The starting design is a 125-residue nanobody: QVQLVESGGGSVQAGGSLRLSCAASGNTAILIYMGWFRQGPGKEREGVASINLLSGRTYYTDSVKGRFTISQDNAKNTIYLQMNSLKPEDTAMYFCAGIDIFFVPGINGDGYAYWGRGTQVTVSS

Its target is a bacterial DUF493 domain-containing protein, or possibly one domain of it: MDEKKLNQLKAVLDETMEWPSPYVFKFIVPVDQKESLIALVGDADVSFRPSKKGNYMSITVKKHLQSSEDVITIYLRVSSIEGIISL

This is the structural model for those sequences.
């Protein structure tokens, strides 16, 4: 984990947004990892759309967050999913 | 707002190696994922390898596992693709692509908003 990169991301989020705020995540996952993603993002408004190739899906997650730290935490948590933001 | 420039392509005999570079410039702080894609003659563009810039986690398409390695140098805002044991079927235009924290949609890929112009790799038998 790169602390400089994380701090830069938090600064951009804090410059761009006021907290607490609704936030929209978009993920691309293999179709068989849909339930894993849902479990990891928690209580959220989730919608799905297949990719052009059909092996993956675009997942939109709308979640009310308290801080830029919450955004980073969600991204790091879902990074454990095999094939997320995949080819 | 982010520009991606690939380099390191060229011609090589089968069994050889090449190292591709993708330098990011502009507002690079917003990038969270980067990857390599390729398009061979008469084929559709396909993903090759990707890296999560936050966690360092990497992913590879099956046909390159064990032969290609993606890596990053955050100080240079650059990712690399080390390609070993090259085969004629690896011949393609190789593109660098990126996803920002805001997930700006790209023209040619789900979630990839930034694309380089590509670098040609040709592997002769």
């Amino acid at each position: 984990m790169d602390e400089k990169k994380l701090n830069q991301l938090k600064a951009v989020l804090d410059e761009t947004m006021e907290w607490p705020s609704p936030y929209v995540f978009k993920f691309i996952v293999p179709v068989d990892q849909k339930e894993s993603l849902i479990a990891l993002v928690g209580d959220a408004d989730v919608s799905f759309r297949p990719s052009k190739k059909g092996n993956y899906m675009s997942i939109t997650v709308k979640k009310h967050l308290q801080s830029s730290e919450d955004v980073i935490t969600i991204y790091l948590r879902v990074s454990s999913i095999e094939g997320i933001i995949s080819l | 707002q982010v520009q991606l420039v690939e380099s390191g392509g060229g011609s090589v005999q089968a069994g050889g190696s090449l190292r591709l570079s993708c330098a990011a410039s502009g507002n690079t702080a917003i990038l969270i994922y980067m990857g390599w894609f390729r398009q061979g003659p008469g084929k559709e563009r396909e993903g090759v390898a990707s890296i999560n810039l936050l966690s360092g986690r990497t992913y590879y398409t099956d046909s390159v596992k064990g032969r290609f390695t993606i890596s990053q140098d955050n100080a240079k805002n650059t990712i690399y693709l080390q390609m070993n044991s090259l085969k004629p079927e690896d011949t393609a235009m190789y593109f660098c692509a990126g996803i920002d924290i805001f997930f700006v949609p790209g023209i040619n890929g789900d979630g990839y908003a930034y694309w380089g112009r590509g670098t040609q790799v040709t592997v002769s038998s």

All structures and outcomes here are computed predictions, not experimental findings. Numbering runs sequentially along each chain, not by an antibody scheme, and residues are the binder's unless marked as the target's.

The nanobody starts with all three binding loops engaged. CDR1's backbone hydrogen-bonds to target Lys5, while Leu54 in CDR2 and Ile101 and Phe102 in CDR3 cover a largely hydrophobic face of the target's helices. CDR3 also reaches a strand at target Lys26 and Ile28. Each design is made from the best so far, called the reference, and compared with it.

## Design 1

Asn52 in CDR2 grazes target Ser79, and Ile107 in CDR3 has no steady contact. Would Asn52Asp + Ile107Phe bind better or worse than the reference?

Result: Neither; the prediction is about the same, so the reference stays. Asp52 still grazes target Ser79, Phe107 finds no partner, and Tyr59 leaves target Gly83. Both swaps probably lie too near the edge to matter in this pose.

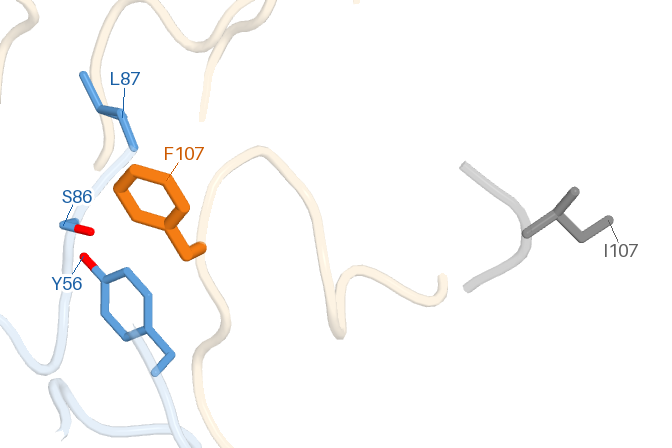
Ile107Phe near target Tyr56, Ser86 and Leu87, with the old binder laid onto the new pose, the old side chain gray, the new orange and target residues blue. Dashes in these pictures mark polar contacts in a single prediction; only those that persist from model to model count as bonds in the text.

## Design 2

Ala29 in CDR1 hydrogen-bonds through its backbone to target Lys5. Tyr59 in CDR2 bonds to the backbone of target Ser79 and rests against target Gly83. Is Ala29Phe + Tyr59Trp an upgrade for binding?

Result: No, it is a large predicted downgrade. No reliable pose emerges. Either bulkier side chain might disturb a hydrogen bond, but their effects cannot be separated.

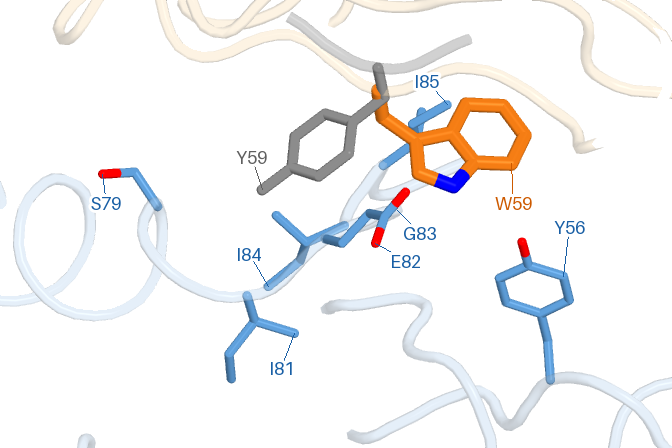
Tyr59Trp near target Ser79, Gly83 and Ile85.

## Design 3

In CDR1, Leu31's backbone bonds to target Lys5 and Tyr33 has no steady contact. Tyr59 meets target Ser79 and Gly83. Does Leu31Lys + Tyr33Ala + Tyr59Arg hold onto the target as well as before?

Result: No, it is predicted to hold on far less well. The binder cannot be placed with confidence. Both designs replacing Tyr59 have fared badly, hinting that it matters, though neither tests it alone.

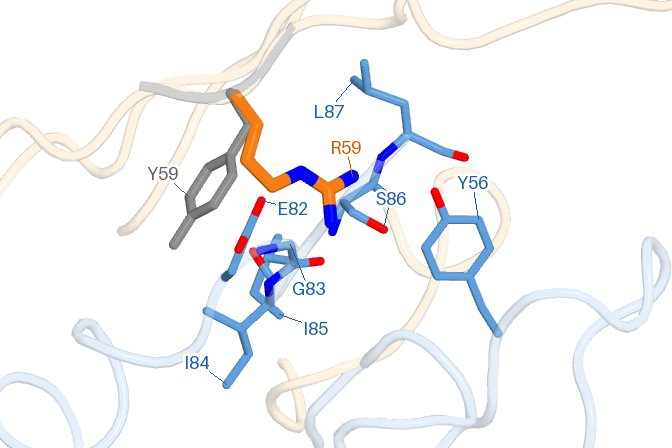
Tyr59Arg, laid onto the earlier pose, near target Tyr56, Gly83 and Ile85.

## Design 4

Ser55 in CDR2 brushes target Ser79. In CDR3, Ile99 has no regular partner and Asp110 lies against target Ile28. Which binds more strongly, Ser55Gly + Ile99Phe + Asp110Asn or the reference?

Result: The reference, by a wide predicted margin. The variant's pose is too uncertain to reveal a cause. Glycine might loosen CDR2, or phenylalanine might crowd the base of CDR3.

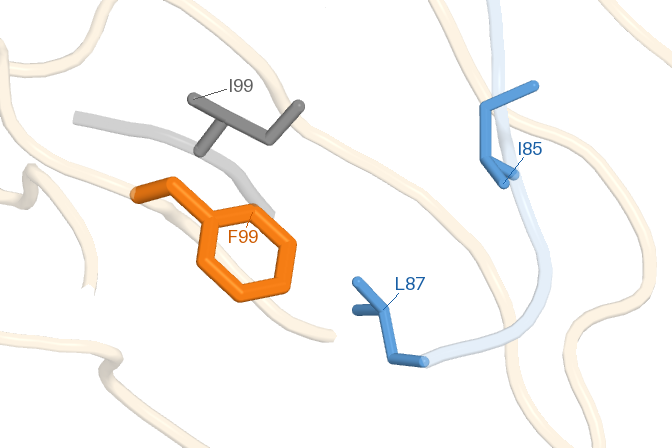
Ile99Phe near target Ile85 and Leu87.

## Design 5

Ser50 in CDR2 skims target Ile85 and Leu87. Leu54 sits against target Leu6, Leu9 and Tyr75, and Phe102 against target Val12, Leu13 and Thr16. Is Ser50Asp + Leu54Val + Phe102Tyr a gain or a loss for binding?

Result: A large computed loss, with no dependable pose. A new charge, a shorter side chain and an added hydroxyl could each suit these mostly nonpolar surfaces poorly.

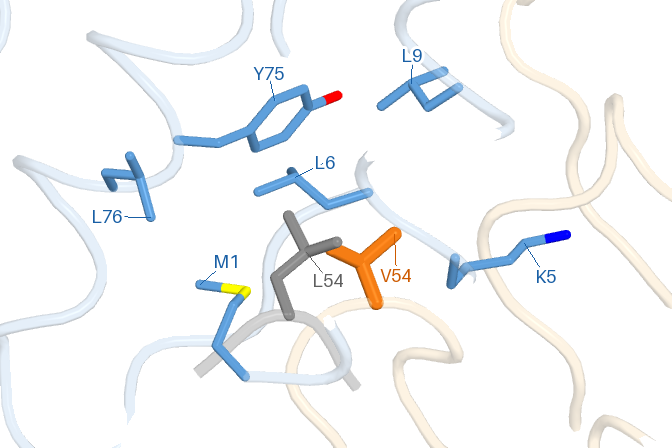
Leu54Val near target Leu6, Leu9 and Tyr75.

## Design 6

Asn52 only grazes target Ser79, and Ile99 makes no lasting contact. Would Asn52Thr + Ile99Ala bind better or worse than the reference?

Result: Better, as modelled, and both swaps carry forward. Neither new residue steadily touches the target, but Leu53 now meets target Lys5. Leu54 trades target Leu9 for target Met1 and gains a backbone-to-backbone hydrogen bond with target Asp2. The benefit seems indirect, perhaps a reseating of CDR2.

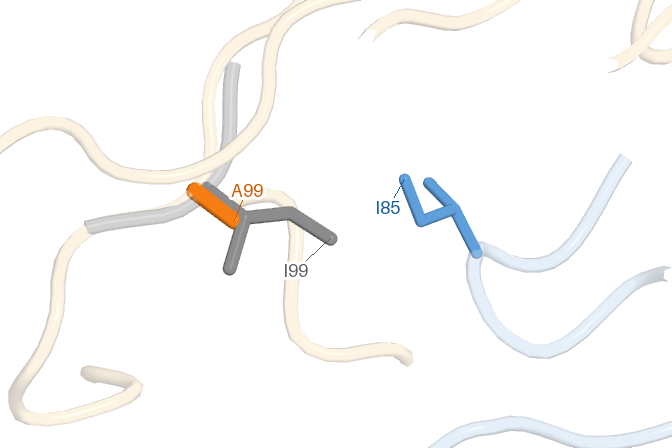
Ile99Ala near target Ile85.

## Design 7

Ile101 nestles among target Leu9, Leu13, Val71 and Tyr75, with backbone hydrogen bonds to target Tyr23 and Tyr75. Ile107 has no steady partner. Is Ile101Leu + Ile107Phe an upgrade for binding?

Result: No, the prediction is a steep downgrade, and the pose is unresolved. Phe107 is tolerated in Design 1, so leucine's different branching at 101 is a suspect, although the background has changed.

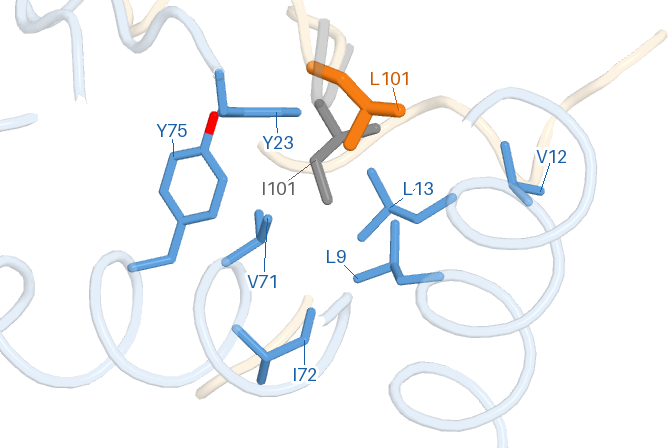
Ile101Leu, laid onto the earlier pose, near target Leu9, Leu13 and Tyr75.

## Design 8

Neither Ala99 nor Ile107 in CDR3 consistently touches the target. Does Ala99Pro + Ile107Phe hold on as well as the reference?

Result: No, its expected hold is far weaker. With no trustworthy pose, contacts offer no explanation. Proline restricts the backbone and may impose a loop shape that this background accommodates poorly.

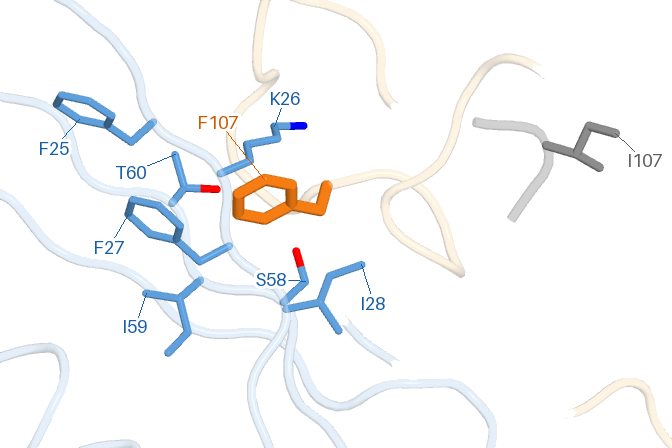
Ile107Phe, laid onto the earlier pose, near target Lys26, Phe27 and Ile28.

## Design 9

Ile51 in CDR2 has no steady contact, while Asp110 leans on target Ile28. Which binds more strongly, Ile51Met + Asp110Thr or the reference?

Result: The reference is predicted to be much stronger. The variant finds no convincing placement. Asp110 is also replaced in Design 4, so it may help organize CDR3, but other swaps cloud both cases.

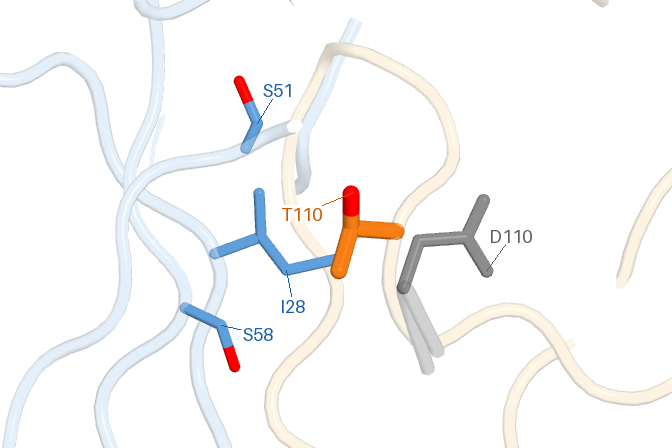
Asp110Thr, laid onto the earlier pose, near target Ile28, Ser51 and Ser58.

## Design 10

In CDR1, Ile30 touches target Val12 and Leu31 bonds to target Lys5. Leu54 contacts target Met1, Asp2, Lys5, Leu6 and Leu76. Is Ile30Gln + Leu31Val + Leu54Ser a gain or a loss for binding?

Result: A heavy predicted loss, leaving no clear pose. Polar residues at 30 and 54 plausibly remove hydrophobic cover from the target's helices.

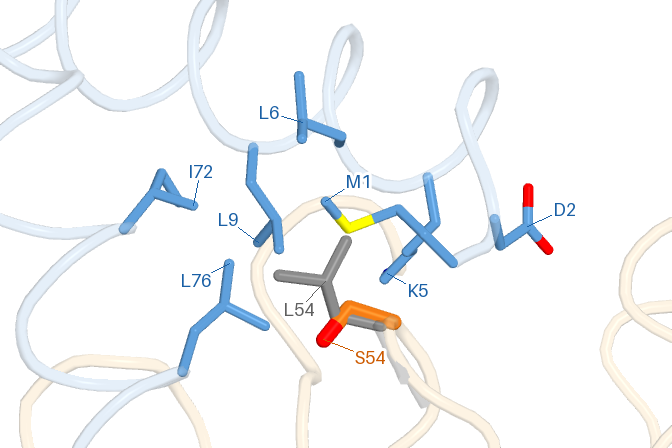
Leu54Ser, laid onto the earlier pose, near target Met1, Leu6 and Leu76.

## Design 11

Ile32 in CDR1 rests on target Tyr75, and Thr52 has no steady contact. Would Ile32Leu + Thr52Asp bind better or worse than the reference?

Result: Better in the prediction, making this the new reference. Leu32 keeps target Tyr75, and Asp52 brushes target Ser79. The pose shifts: Leu54 regains target Leu9, Phe102 reaches target Tyr23 and Phe103 reaches target Ile28, while Arg57 and Tyr59 lose contacts with target Ser79. The added hydrophobic packing may outweigh those losses, but neither swap can be credited alone.

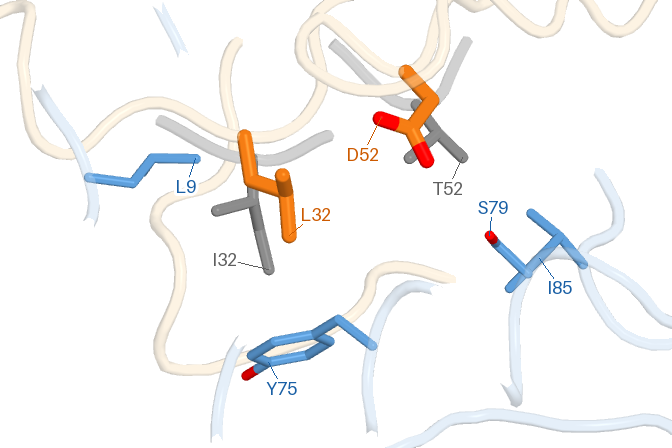
Ile32Leu + Thr52Asp near target Leu9, Tyr75, Ser79 and Ile85.

## Design 12

Ser50 skims target Leu87, while Phe103 in CDR3 lies across target Lys26 and Ile28. Is Ser50Val + Phe103Leu an upgrade for binding?

Result: No, it is a predicted sideways move, and the reference stays. Val50 and Thr61 settle against target Leu87, but Leu103 has no steady contact and Asp110 leaves target Ile28. The gains and losses seem to cancel.

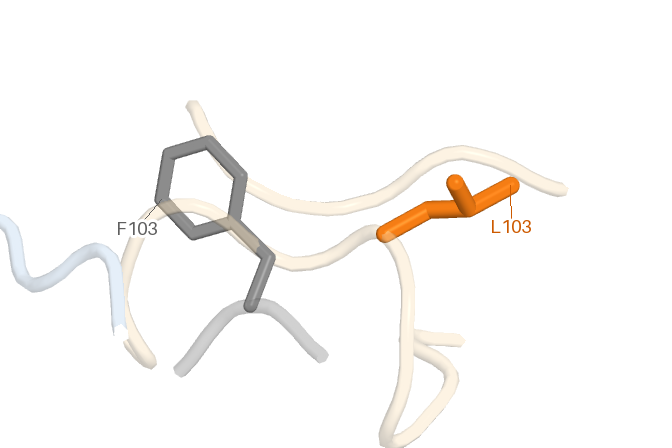
Phe103Leu, with the old binder laid onto the new pose and no target residue close enough to draw.

## Design 13

Leu32 touches target Tyr75. Ile101 fits against target Leu9, Leu13 and Tyr75, and its backbone bonds to that tyrosine. Does Leu32Ile + Ile101Leu hold on as well as before?

Result: No, its modelled hold is weaker. Ile32 adds target Leu9, but Leu101 loses both interactions with target Tyr75, and Ile30 and Leu54 also shed contacts. Together with Design 7, this suggests isoleucine's shape fits position 101 better, though neither design isolates it.

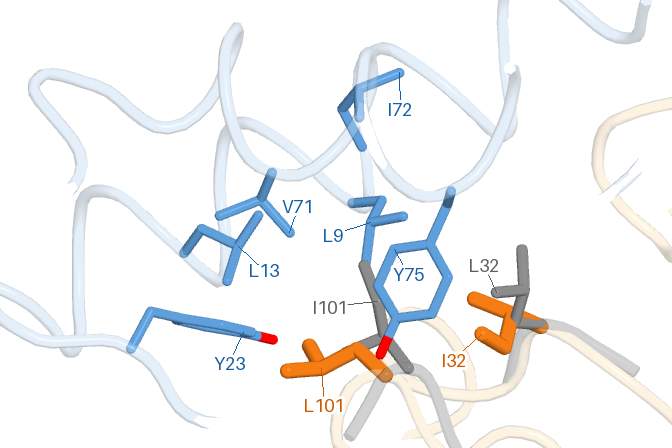
Leu32Ile + Ile101Leu near target Leu9, Leu13 and Tyr75.

## Design 14

In CDR3, Val104 pairs backbone to backbone with target Lys26 and touches target Phe27 and Tyr75. Pro105 grazes target Ile28 and Ser86, and Gly111 grazes target Ile28. Which binds more strongly, Val104Ile + Pro105Ile + Gly111Leu or the reference?

Result: The reference is computed to bind more strongly. In a shifted pose, Ile104 and Ile105 merely brush target Val24, and Leu111 skims target Ile85. Target Tyr75 gains Tyr33, Asp52 and Leu54 as partners but loses Ile101. Losing the backbone pairing with the strand probably contributes to the decline.

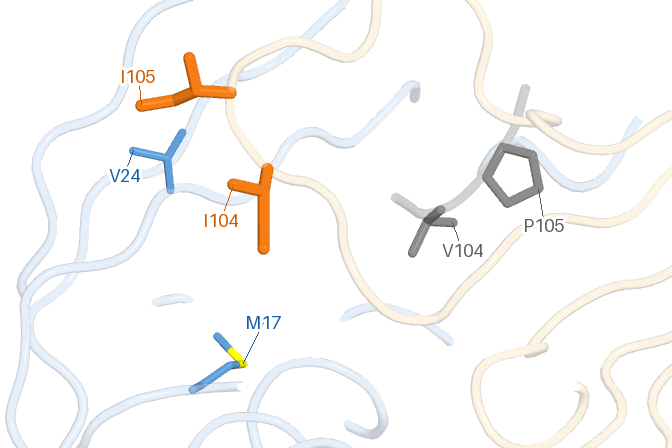
Val104Ile + Pro105Ile near target Met17 and Val24, with the old binder laid onto the new pose.

## Design 15

In CDR2, Leu53 meets target Lys5, and Ser55 brushes target Met1 and Leu76. Leu54 sits among target Met1, Leu6, Leu9 and Leu76 and bonds to target Asp2. Is Leu53Phe + Leu54Trp + Ser55Leu a gain or a loss for binding?

Result: A large predicted loss, without a credible pose. Three larger neighbors may overfill the space beside the helices, even though all are hydrophobic.

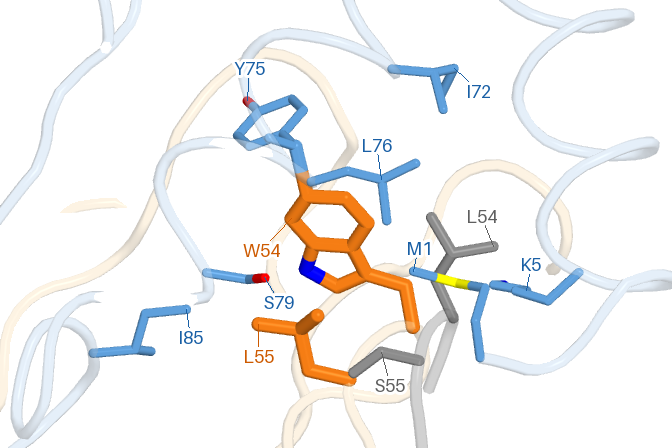
Leu54Trp + Ser55Leu near target Met1, Tyr75 and Leu76.

## Design 16

Tyr33 lightly touches target Ser79 and Ile85, and Ala99 has no steady partner. Ile107 by now rests against target Lys53, Tyr56 and Leu87. Would Tyr33Ala + Ala99Pro + Ile107Phe bind better or worse than the reference?

Result: Far better, as predicted, and all three swaps carry forward. The pose shifts, with Ala33 skimming target residues 85 to 87, Pro99 meeting target Leu87 and Phe107's backbone bonding to target Arg49. Ala29 and Leu32 gain helix packing, while Leu54 loses some and Ala29 gives up its bond to target Lys5.

The same CDR3 pair fares badly in Design 8. Trimming Tyr33 may make room for the new pose, but Leu32 and Asp52 have also arrived since then, so Ala33 cannot take sole credit.

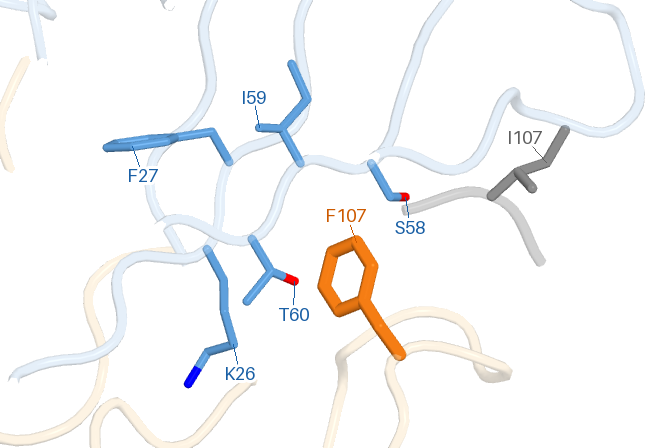
Ile107Phe near target Lys26, Phe27 and Ile59, with the old binder laid onto the new pose.

## Design 17

Arg57 in CDR2 hydrogen-bonds to the backbone of target Ser79 and Ile84 and lies along target Gly83, Ile84 and Ile85. Phe103's backbone bonds to target Lys26. Is Arg57Lys + Phe103Ser an upgrade for binding?

Result: No, it is a large computed downgrade. Lys57 bonds to the backbone of target Ser79 and Ile81 but keeps packing only with target Ile84. Ser103 retains the backbone bond, while neighboring Phe102 loses target Leu13. Arginine's broad, flat tip may fit the target's loop better, or Phe103 may support CDR3's shape.

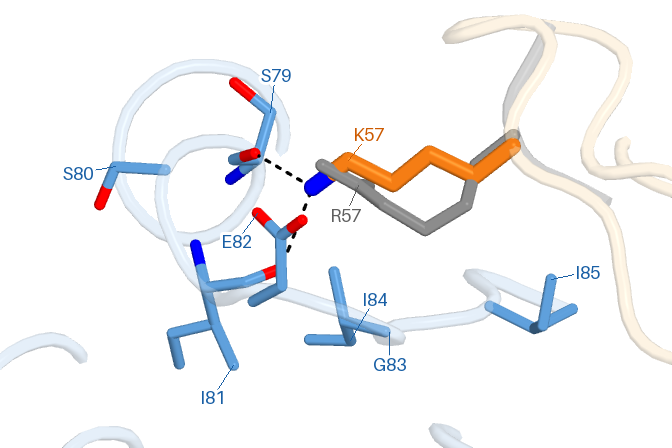
Arg57Lys near target Ser79, Ile81 and Ile84.

## Design 18

In CDR3, Asn108's backbone bonds to target Arg49, and Ala113 has no steady contact. Does Asn108Ile + Ala113Glu hold on as well as the reference?

Result: Yes, it is predicted to hold even better, and both swaps are kept. Ile108 has no lasting contact and Glu113 only grazes target Lys26. Phe107 gains target Ile28 and Leu87, while Ile30, Ile101 and Val104 lose contacts. Better seating of Phe107 or attraction between glutamate and lysine might help, but the contacts give no clear explanation.

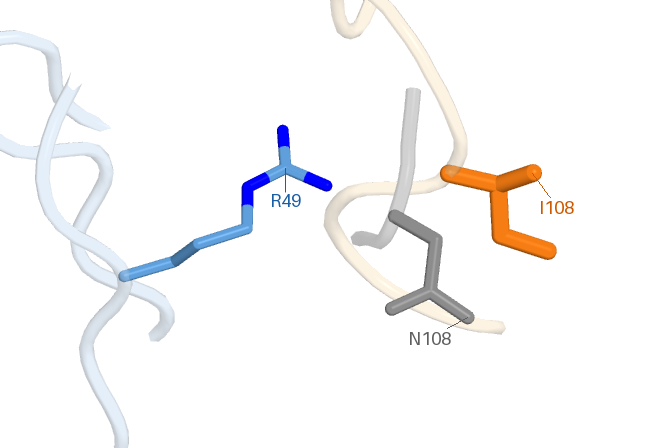
Asn108Ile near target Arg49.

## Design 19

Thr58 in CDR2 brushes target Ile85. Phe107 is surrounded by target Lys26, Phe27, Ile28, Ser58, Ile59 and Leu87. Which binds more strongly, Thr58Ser + Phe107Leu or the reference?

Result: The reference is expected to be stronger. Ser58 has no steady contact, Leu107 just grazes target Arg49, and Gly109 loses its backbone bond to that arginine. Leucine probably cannot replace the ring's broad contact with the strands, although Ser58 may contribute.

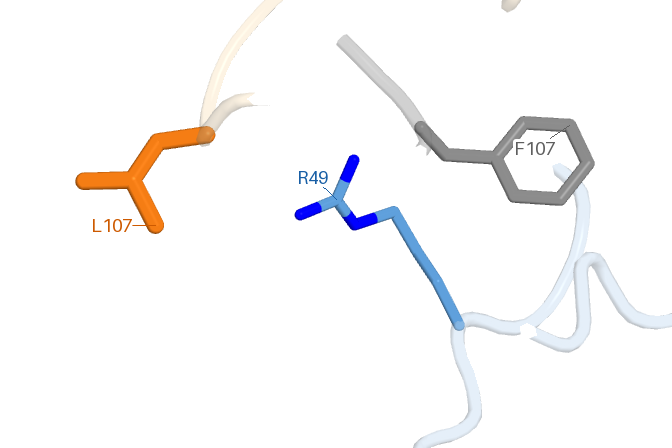
Phe107Leu near target Arg49, with the old binder laid onto the new pose.

## What this target wants

The best overall is Design 18, with a confidently modelled interface and far better predicted binding than the start: QVQLVESGGGSVQAGGSLRLSCAASGNTAILLAMGWFRQGPGKEREGVASIDLLSGRTYYTDSVKGRFTISQDNAKNTIYLQMNSLKPEDTAMYFCAGPDIFFVPGFIGDGYEYWGRGTQVTVSS

It differs from the start by Ile32Leu + Tyr33Ala + Asn52Asp + Ile99Pro + Ile107Phe + Asn108Ile + Ala113Glu.

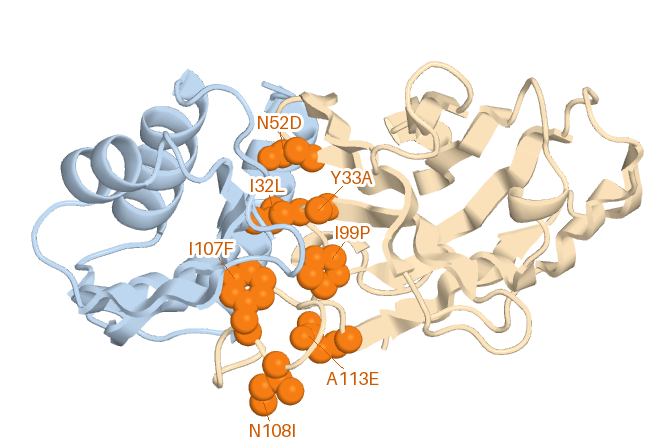
The final complex, with the target pale blue, the binder pale orange and side chains that differ from the start as orange spheres.

On the helices, the predictions favor closely fitted hydrophobic side chains: Leu32 against target Leu9 and Tyr75, Leu54 against target Met1, Leu6 and Tyr75, and Phe102 against target Val12, Leu13 and Met17. On the strands they favor an aromatic ring at 107, with Pro99 and Tyr112 joining it around target Leu87. Proline at 99 and a small residue at 33 are favored only as part of a combination.

Polar contacts complete the modelled interface. Arg57 and Asp52 hydrogen-bond to the backbone near the target's C-terminus, and framework Asp62 forms a salt bridge with target Lys53. The binder's own backbone bonds to target Asp2, Lys5, Lys26 and Arg49, so loop shape probably matters too.

The predictions disfavor designs that shrink or enlarge Leu54, put leucine at 101 or 107, disturb Val104 and Pro105, or replace Arg57, Tyr59 or Asp110. Each caution rests on swaps made together, and a swap disfavored in one background can be favored in another.